A leucine in a loop between two strands was the landmark of this site on the target, a DUF3833 family protein from Alphaproteobacteria. A second loop nearby carried two consecutive methionines, and a helical minibinder of 75 residues lay against both loops. All structures and binding outcomes here were predicted by computer, and none was measured.

Target sequence: MNRLYFAILPLALMASQATAAPLTDPLRFWVGRTETVSTIKVMMKKAFKTRSTGRGEIKPDGTLELVQRVEDEGQAPRERRWRIRKAGPNRFVGTMNEAKGPVVIEEVGGRYRFRFKMDGNLSVEQWITPQPGGKSGRSLLTIKKLGLTVAKSEGTIRKLD

Starting binder: SRETLKEALSSVSEEELEEAIEETKEEMEYEKRTGKKAKKKKYKDPDPDKLLNMDLEEYYELLQELLEEKKKKNQ

Computed backbone of the complex, before any changes:
């Protein structure tokens, strides 16, 4: 009798499977205006919210150019600029102005894994899970310094048009 | 401070501490071999690099201390 509630754990696994459908044209998700709202937990700090709004365009050569205006509490707005192109069936590569070296994106099980490094021995791994309807995605981001997790973020990305 | 960072890291697993120690050691060896240090960015709060404003050797020693303490508690 005890643990019929543990039998509900498979529902969480089923929910994960139900939301992991790949996008037909992933770069086009970012075309036009998008908004990301996230809660960030940095080690030794209280969690806080951040918001960014982006405008994206696919260039004639197929490259996505995305410019995001990032608004963190108590800081002046800043730009984050991405250039991403397809590099294989399940792979995208590009640049971001704050990244050290390339940004690599892989589709894994219908989700998109971003990996890149930043100055200060920081590495970033971000998972974007498209949601049904193709107008939003969920983001889970981890920042490590020399192998140690020092920040995590979770958020929602929404198409605005 | 070192004590504040120790408290913040109290929930980190042995496995993650071992990974961090290994990566820190590799970076220390790189610095010795090349004479180059990783650039530090000046960030405004909040940013992860600012929270770990500790030189590489101090960070390595702290991680080893935390791992040893965690191993003793699990025995």
């Amino acid at each position: 009798m005890n643990r019929l509630y543990f039998a509900i754990l498979p529902l969480a696994l089923m929910a994960s499977q139900a939301t992991a459908a790949p996008l037909t044209d992933p770069l086009r998700f970012w075309v036009g205006r998008t908004e990301t709202v996230s809660t960030i937990k940095v080690m030794m700090k209280k969690a806080f919210k951040t918001r960014s709004t982006g405008r994206g365009e696919i260039k004639p050569d197929g490259t996505l150019e995305l410019v995001q205006r990032v608004e963190d509490e108590g800081q002046a707005p800043r730009e984050r600029r991405w250039r991403i192109r397809k590099a294989g069936p399940n792979r995208f590569v590009g640049t971001m102005n704050e990244a050290k070296g390339p940004v690599v994106i892989e589709e894994v099980g219908g989700r998109y894994r971003f990996r890149f490094k930043m100055d200060g021995n920081l590495s970033v791994e971000q998972w974007i899970t498209p949601q049904p309807g193709g107008k939003s995605g969920r983001s889970l981001l981890t920042i490590k310094k020399l192998g140690l997790t020092v920040a995590k973020s979770e958020g929602t990305i929404r198409k605005l048009d | 401070s070192r004590e504040t960072l120790k408290e913040a890291l109290s929930s980190v697993s042995e496995e993650e501490l071992e990974e961090a120690i290994e990566e820190t050691k590799e970076e220390m060896e790189y610095e010795k071999r090349t004479g180059k240090k990783a650039k530090k960015k000046k960030y405004k709060d909040p940013d992860p690099d600012k929270l770990l404003n500790m030189d590489l050797e101090e960070y390595y020693e702290l991680l080893q201390e935390l791992l040893e303490e965690k191993k003793k508690k699990n025995q």

The first design combined A8I, L51Q and L52F. Binder A8 had rested on target M43 and M44, L51 on the stretch from V42 to K45, and L52 on K145. Predicted affinity decreased, and the binder could not be placed reliably. A polar glutamine may have suited the methionine loop poorly, though its effect was not isolated.

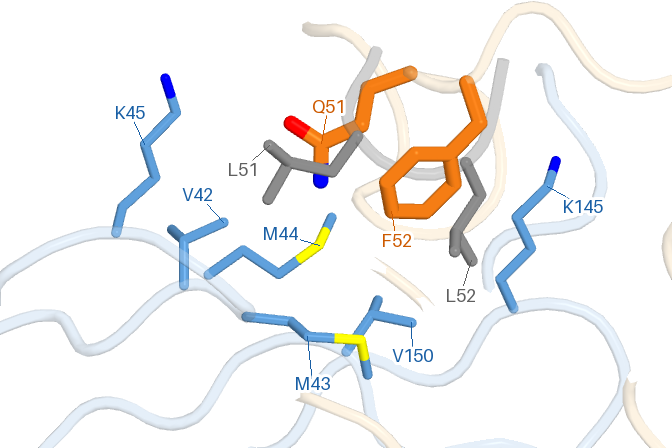
L51Q and L52F overlaid on the earlier pose near target V42 to K45 and K145, with old side chains gray, new ones orange and target residues blue. Only one of the repeated predictions is pictured each time, with dashes for its possible hydrogen bonds; the discussion ignores those that don't recur across predictions.

L9W and A38H changed a leucine lying against target M43 and L148 and an alanine grazing target N121. Computed binding went down sharply, leaving no dependable pose. Tryptophan was perhaps too bulky for the leucine's place.

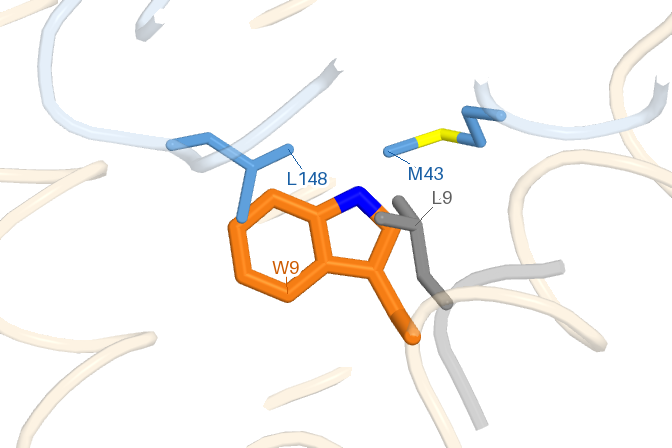
L9W overlaid on the earlier pose beside target M43 and L148.

Next came A20L, E27D and Y59T. Binder A20 had touched target L148, while E27 and Y59 met target L146, with E27 also hydrogen-bonding to N121. The design badly underperformed in silico, and its placement was uncertain. Crowding at position 20 or lost reach at the other two could have been responsible.

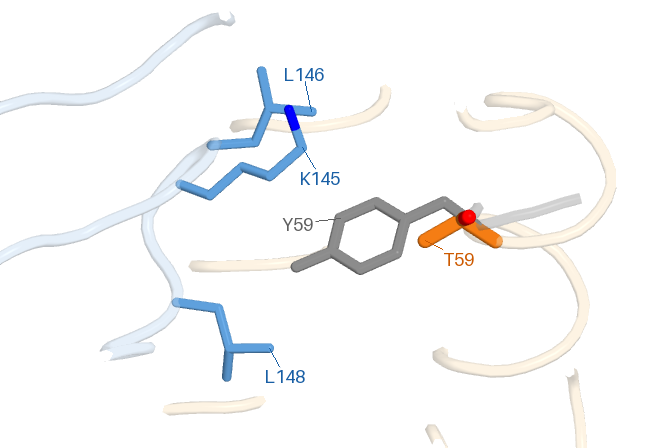
Y59T overlaid on the earlier pose beside target K145, L146 and L148.

E16N, T24M and Y59V followed. Binder E16 had touched target L148 and hydrogen-bonded to T149, while Y59 and, faintly, T24 met target L146. Predicted affinity decreased greatly, with no clear binding arrangement. Asparagine and valine may have been too short to preserve those contacts.

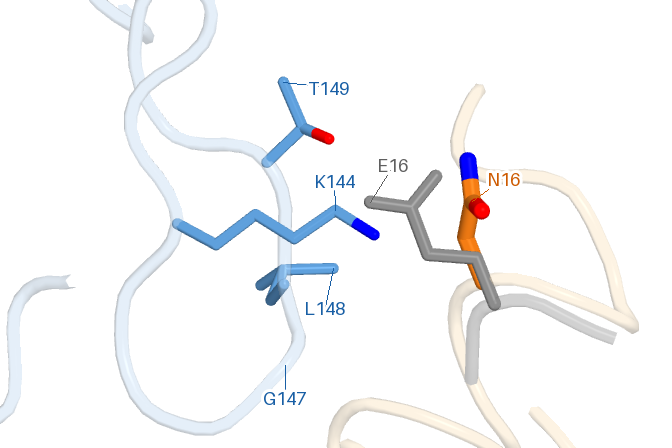
E16N overlaid on the earlier pose near target L148 and T149.

A8M, D45E and D47E lengthened the alanine on target M43 and M44, an aspartate brushing target K45 and Q75, and another without a steady partner. The set was expected to hurt binding severely. No trustworthy pose emerged, so contacts could not explain the loss.

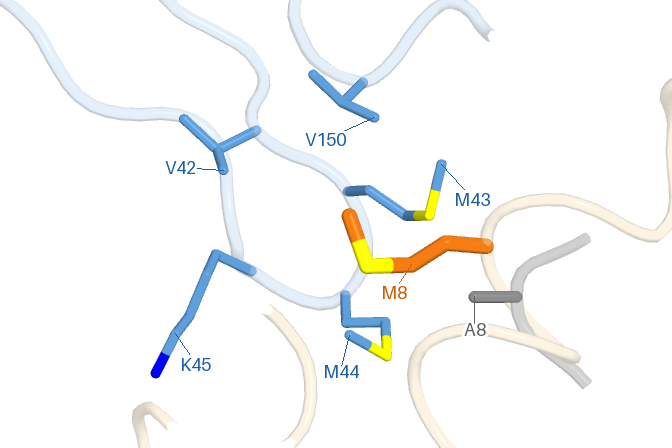
A8M overlaid on the earlier pose near target M43 and M44.

Another design carried E23D, L56M and Y59S. All three original residues had met target L146, L56 only lightly, and E23 had hydrogen-bonded to the target backbone at G147. Computed binding went far down, without a settled pose. Removing the ring at position 59 had again accompanied a large loss, suggesting that its broad surface mattered.

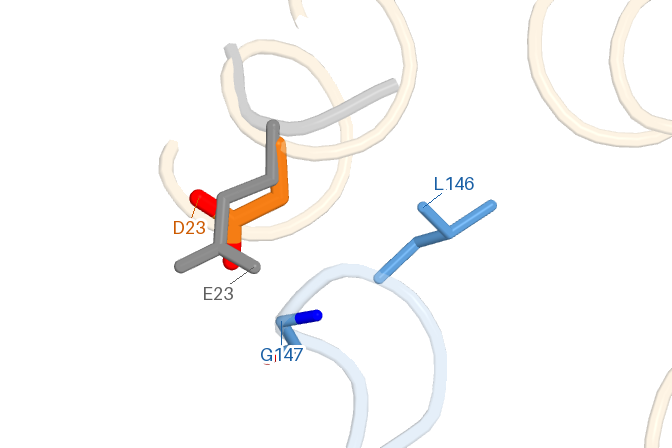
E23D overlaid on the earlier pose beside target L146 and G147.

K44D, P48I and Y59F altered a lysine grazing target Q75, a proline on target I143 and V150, and the tyrosine on L146. Predicted affinity increased greatly, and this design became the current lead, with all three replacements carried forward. The binder shifted: I48 met target V42 and K45, F59 covered K145, L146 and L148, and D44 still only grazed Q75. Binder D47 gained contact with target M44, while D49 lost its salt bridge to K145. Better nonpolar packing around both loops was a plausible cause, though no single replacement could be credited.

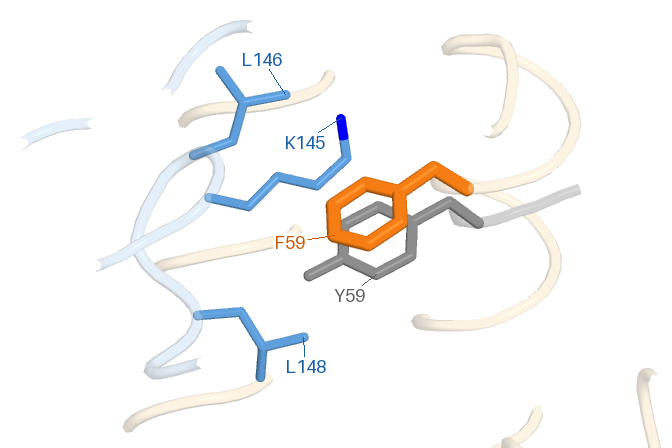
Y59F beside target K145, L146 and L148.

The current lead then received D47L, M54E and L56N. Binder D47 had touched target M44 and formed a salt bridge with K45; M54 had skimmed target K145, and L56 had skimmed N121 and L146. The design was expected to reduce affinity substantially. Binder L47 found no steady partner, L5 left target M44, and F59 left L146. Losing the charge pair, or making two hydrophobic positions polar, may have loosened the interface.

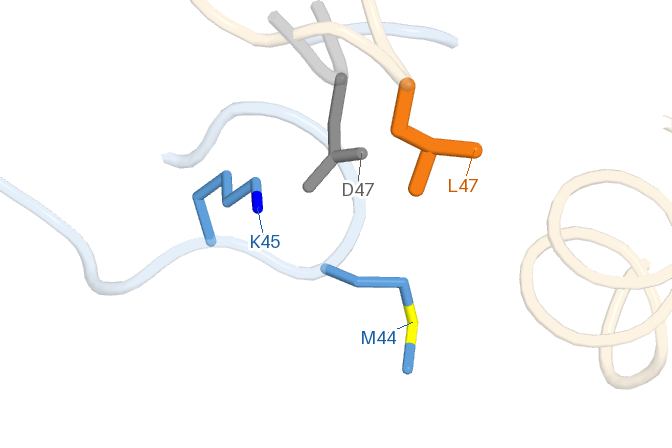
D47L beside target M44 and K45.

I48L and M54E replaced the isoleucine on target V42 and K45 and the methionine at the edge of target K145. Computed binding went down steeply. Binder L48 touched target L4 and V42, E54 had no stable contact, and D47 lost its salt bridge. M54E, shared with the previous design, came under suspicion.

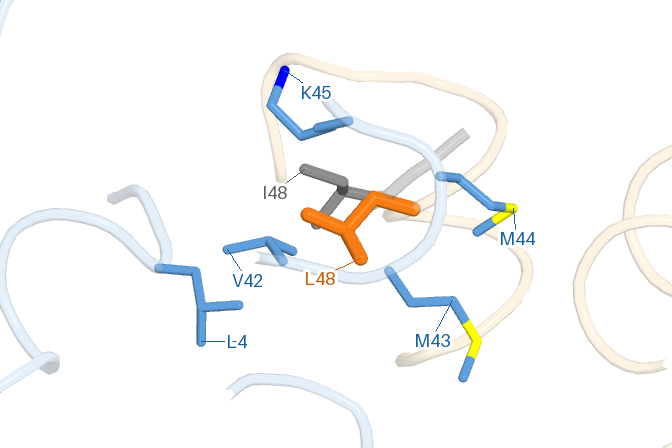
I48L among target L4 and V42 to K45.

E16D, E23M and Y43F changed the glutamates hydrogen-bonded to target T149 and G147, plus a tyrosine just reaching target L122. This design underperformed in silico. Binder D16 and F43 had no steady contacts, and M23 lay on target L146 and G147 without the hydrogen bond. Aspartate, one carbon shorter than glutamate, probably could not reach T149.

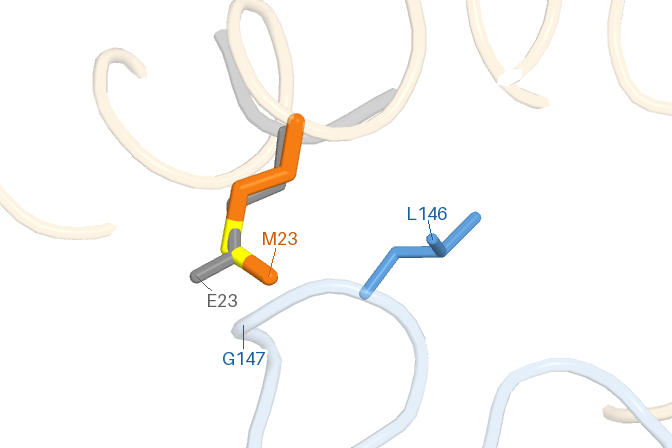
E23M beside target L146 and G147.

A8L and T24W enlarged small residues resting on target M44 and L146, respectively. Predicted affinity decreased. Binder W24 touched target K145 and hydrogen-bonded to the L146 backbone, but L8 moved to K45, and binder L5 and D47 both lost target M44. Disruption at the methionine loop apparently outweighed the new bond.

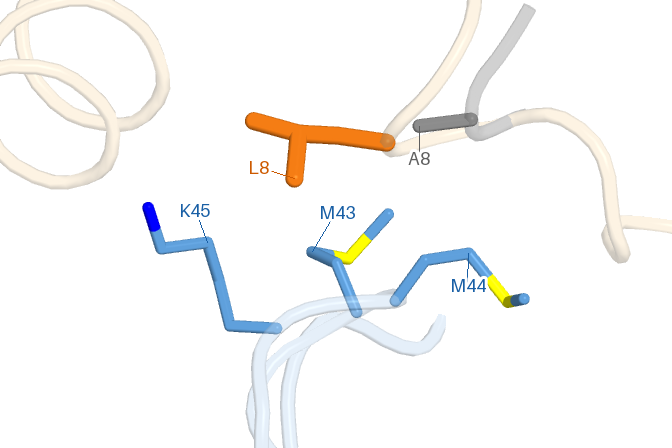
A8L beside target M43, M44 and K45.

E16V, D45W and D47Q removed three acids, the first hydrogen-bonded to target T149 and the others salt-bridged to target K45. The combination was expected to hurt binding. Binder W45 reached target V42, I143 and A151, Q47 stayed against K45, and V16 merely brushed G147. The added hydrophobic contact seemingly did not repay the lost polar bonds.

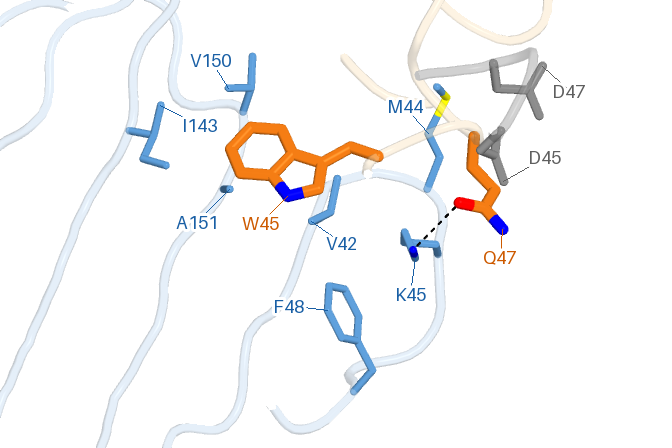
D47Q and D45W near target V42, M44, K45, I143 and A151.

D47Y, I48K and L52P all fell in the binder's third helix. D47 had paired with target K45, I48 had touched V42 and K45, and L52 had lain on V150 while its backbone bonded to K145. Computed binding went down heavily, and no reliable pose remained. Proline may have distorted the helix, while lysine put charge at a nonpolar contact.

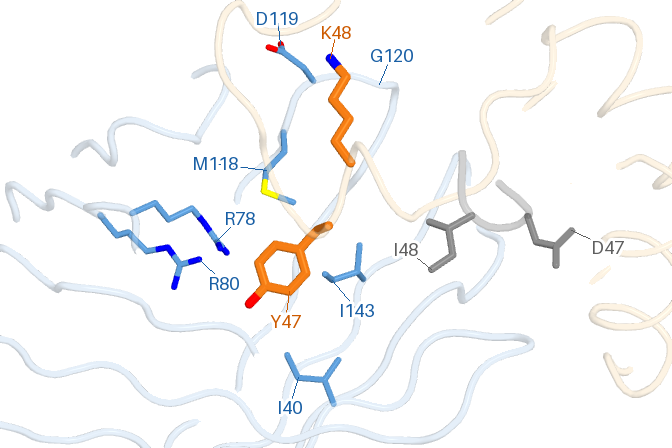
D47Y and I48K overlaid on the earlier pose, with target R78, R80, D119 and I143 among the residues drawn.

I48L and F59Y revisited the isoleucine on target V42 and K45 and the ring across target K145, L146 and L148. Predicted affinity was essentially unchanged. Binder L48 met target L4, V42 and M44, and Y59 kept the ring contacts while adding a hydrogen bond to the K145 backbone. Both replacements seemed tolerated, which pointed further toward M54E in the earlier losses, although that position's faint contacts did not explain why.

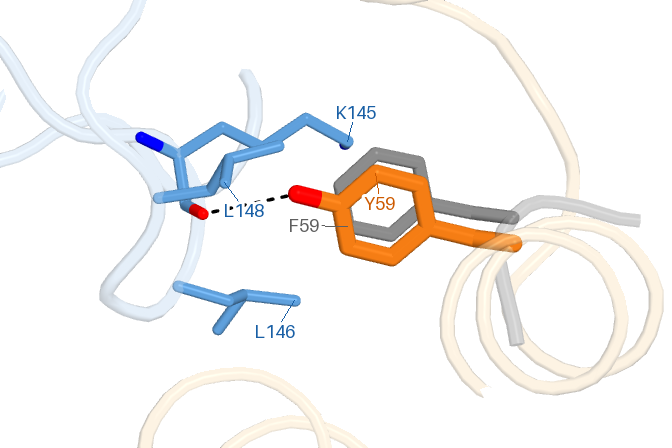
F59Y beside target K145, L146 and L148.

F59Y was also combined with E23L and E27K, replacing glutamates that flanked target L146 and hydrogen-bonded to G147 and N121, respectively. Computed binding held about level. Binder L23 and K27 both stayed on target L146, K27 kept a bond to N121, and Y59 again bonded to the K145 backbone. Reach may have mattered more than negative charge at positions 23 and 27.

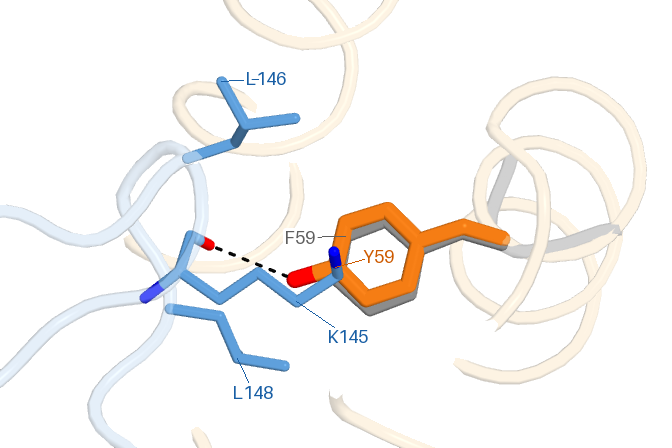
F59Y in this design, with target K145, L146 and L148.

L52M and L63H changed one leucine contacting target V150 and K145 and another lightly touching target L148. The pair was expected to reduce affinity. Binder M52 kept its backbone bond but traded target V150 for L4 and L122, while H63 remained marginal. Binder A20 lost target L148 and K39 lost D119 and G120, so the cost may have come from disturbing other contacts.

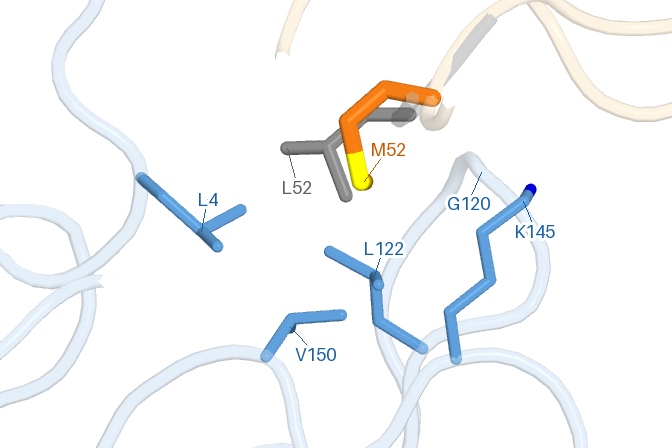
L52M among target L4, L122, K145 and V150.

A20S and L51F replaced an alanine on target L148 and a leucine on target V150. The design outperformed the current lead in silico, and both replacements were kept. Binder S20 hydrogen-bonded to the backbone of target L146 while touching G147 and L148, and F51 spanned target M43, M44 and V150. Binder L63 also settled onto L148, though A38 left G120. A small hydroxyl plausibly suited the loop backbone, and a broad ring the flexible methionines, but their contributions were not separated.

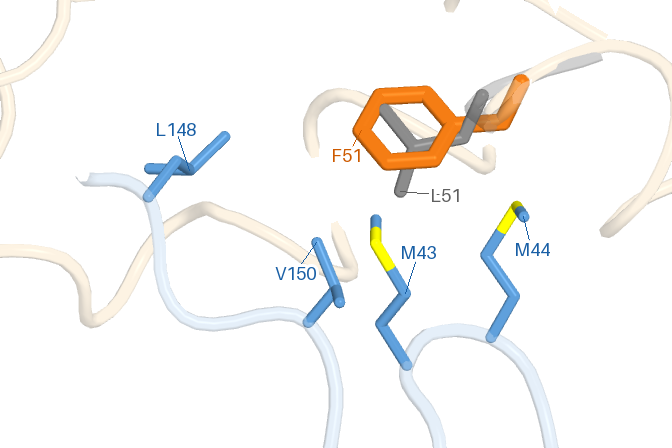
L51F among target M43, M44, L148 and V150.

That design was the best overall, carrying A20S, K44D, P48I, L51F and Y59F, with predicted affinity far above that of the starting binder.

Final binder: SRETLKEALSSVSEEELEESIEETKEEMEYEKRTGKKAKKKKYDDPDIDKFLNMDLEEFYELLQELLEEKKKKNQ

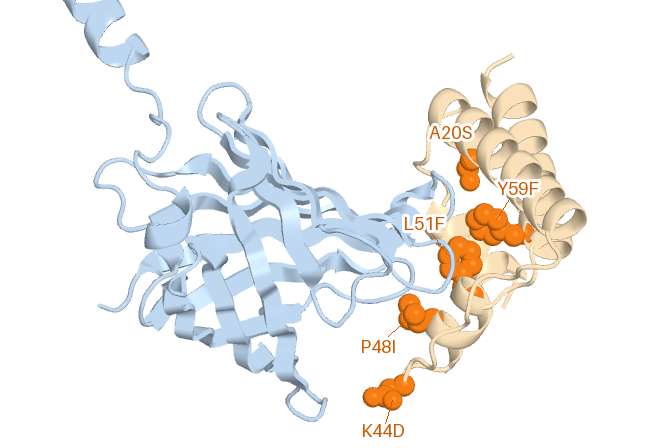
The whole final complex, with the target pale blue, the binder pale orange and side chains differing from the start as orange spheres.

The predictions favored hydrophobic cover around both target loops. Against target V42 to K45, that meant binder L5 and L9, a small A8, isoleucine or leucine at 48, and phenylalanine at 51. Against target K145 to V150, it meant phenylalanine or tyrosine at 59 and leucines at 52 and 63. Polar groups completed the favored interface: binder E16 reaching target T149, S20 bonding to the L146 backbone, and D45 and D47 pairing with target K45. Binder positions 23 and 27 accepted either the two glutamates or leucine with lysine.

Because replacements always came in groups, the cautions remained inferences. The predictions favored avoiding extra bulk at binder positions 8 and 9, shorter side chains at 16, loss of the acids at 45 and 47, proline in the third helix, glutamate at 54, and small nonaromatic residues at 59.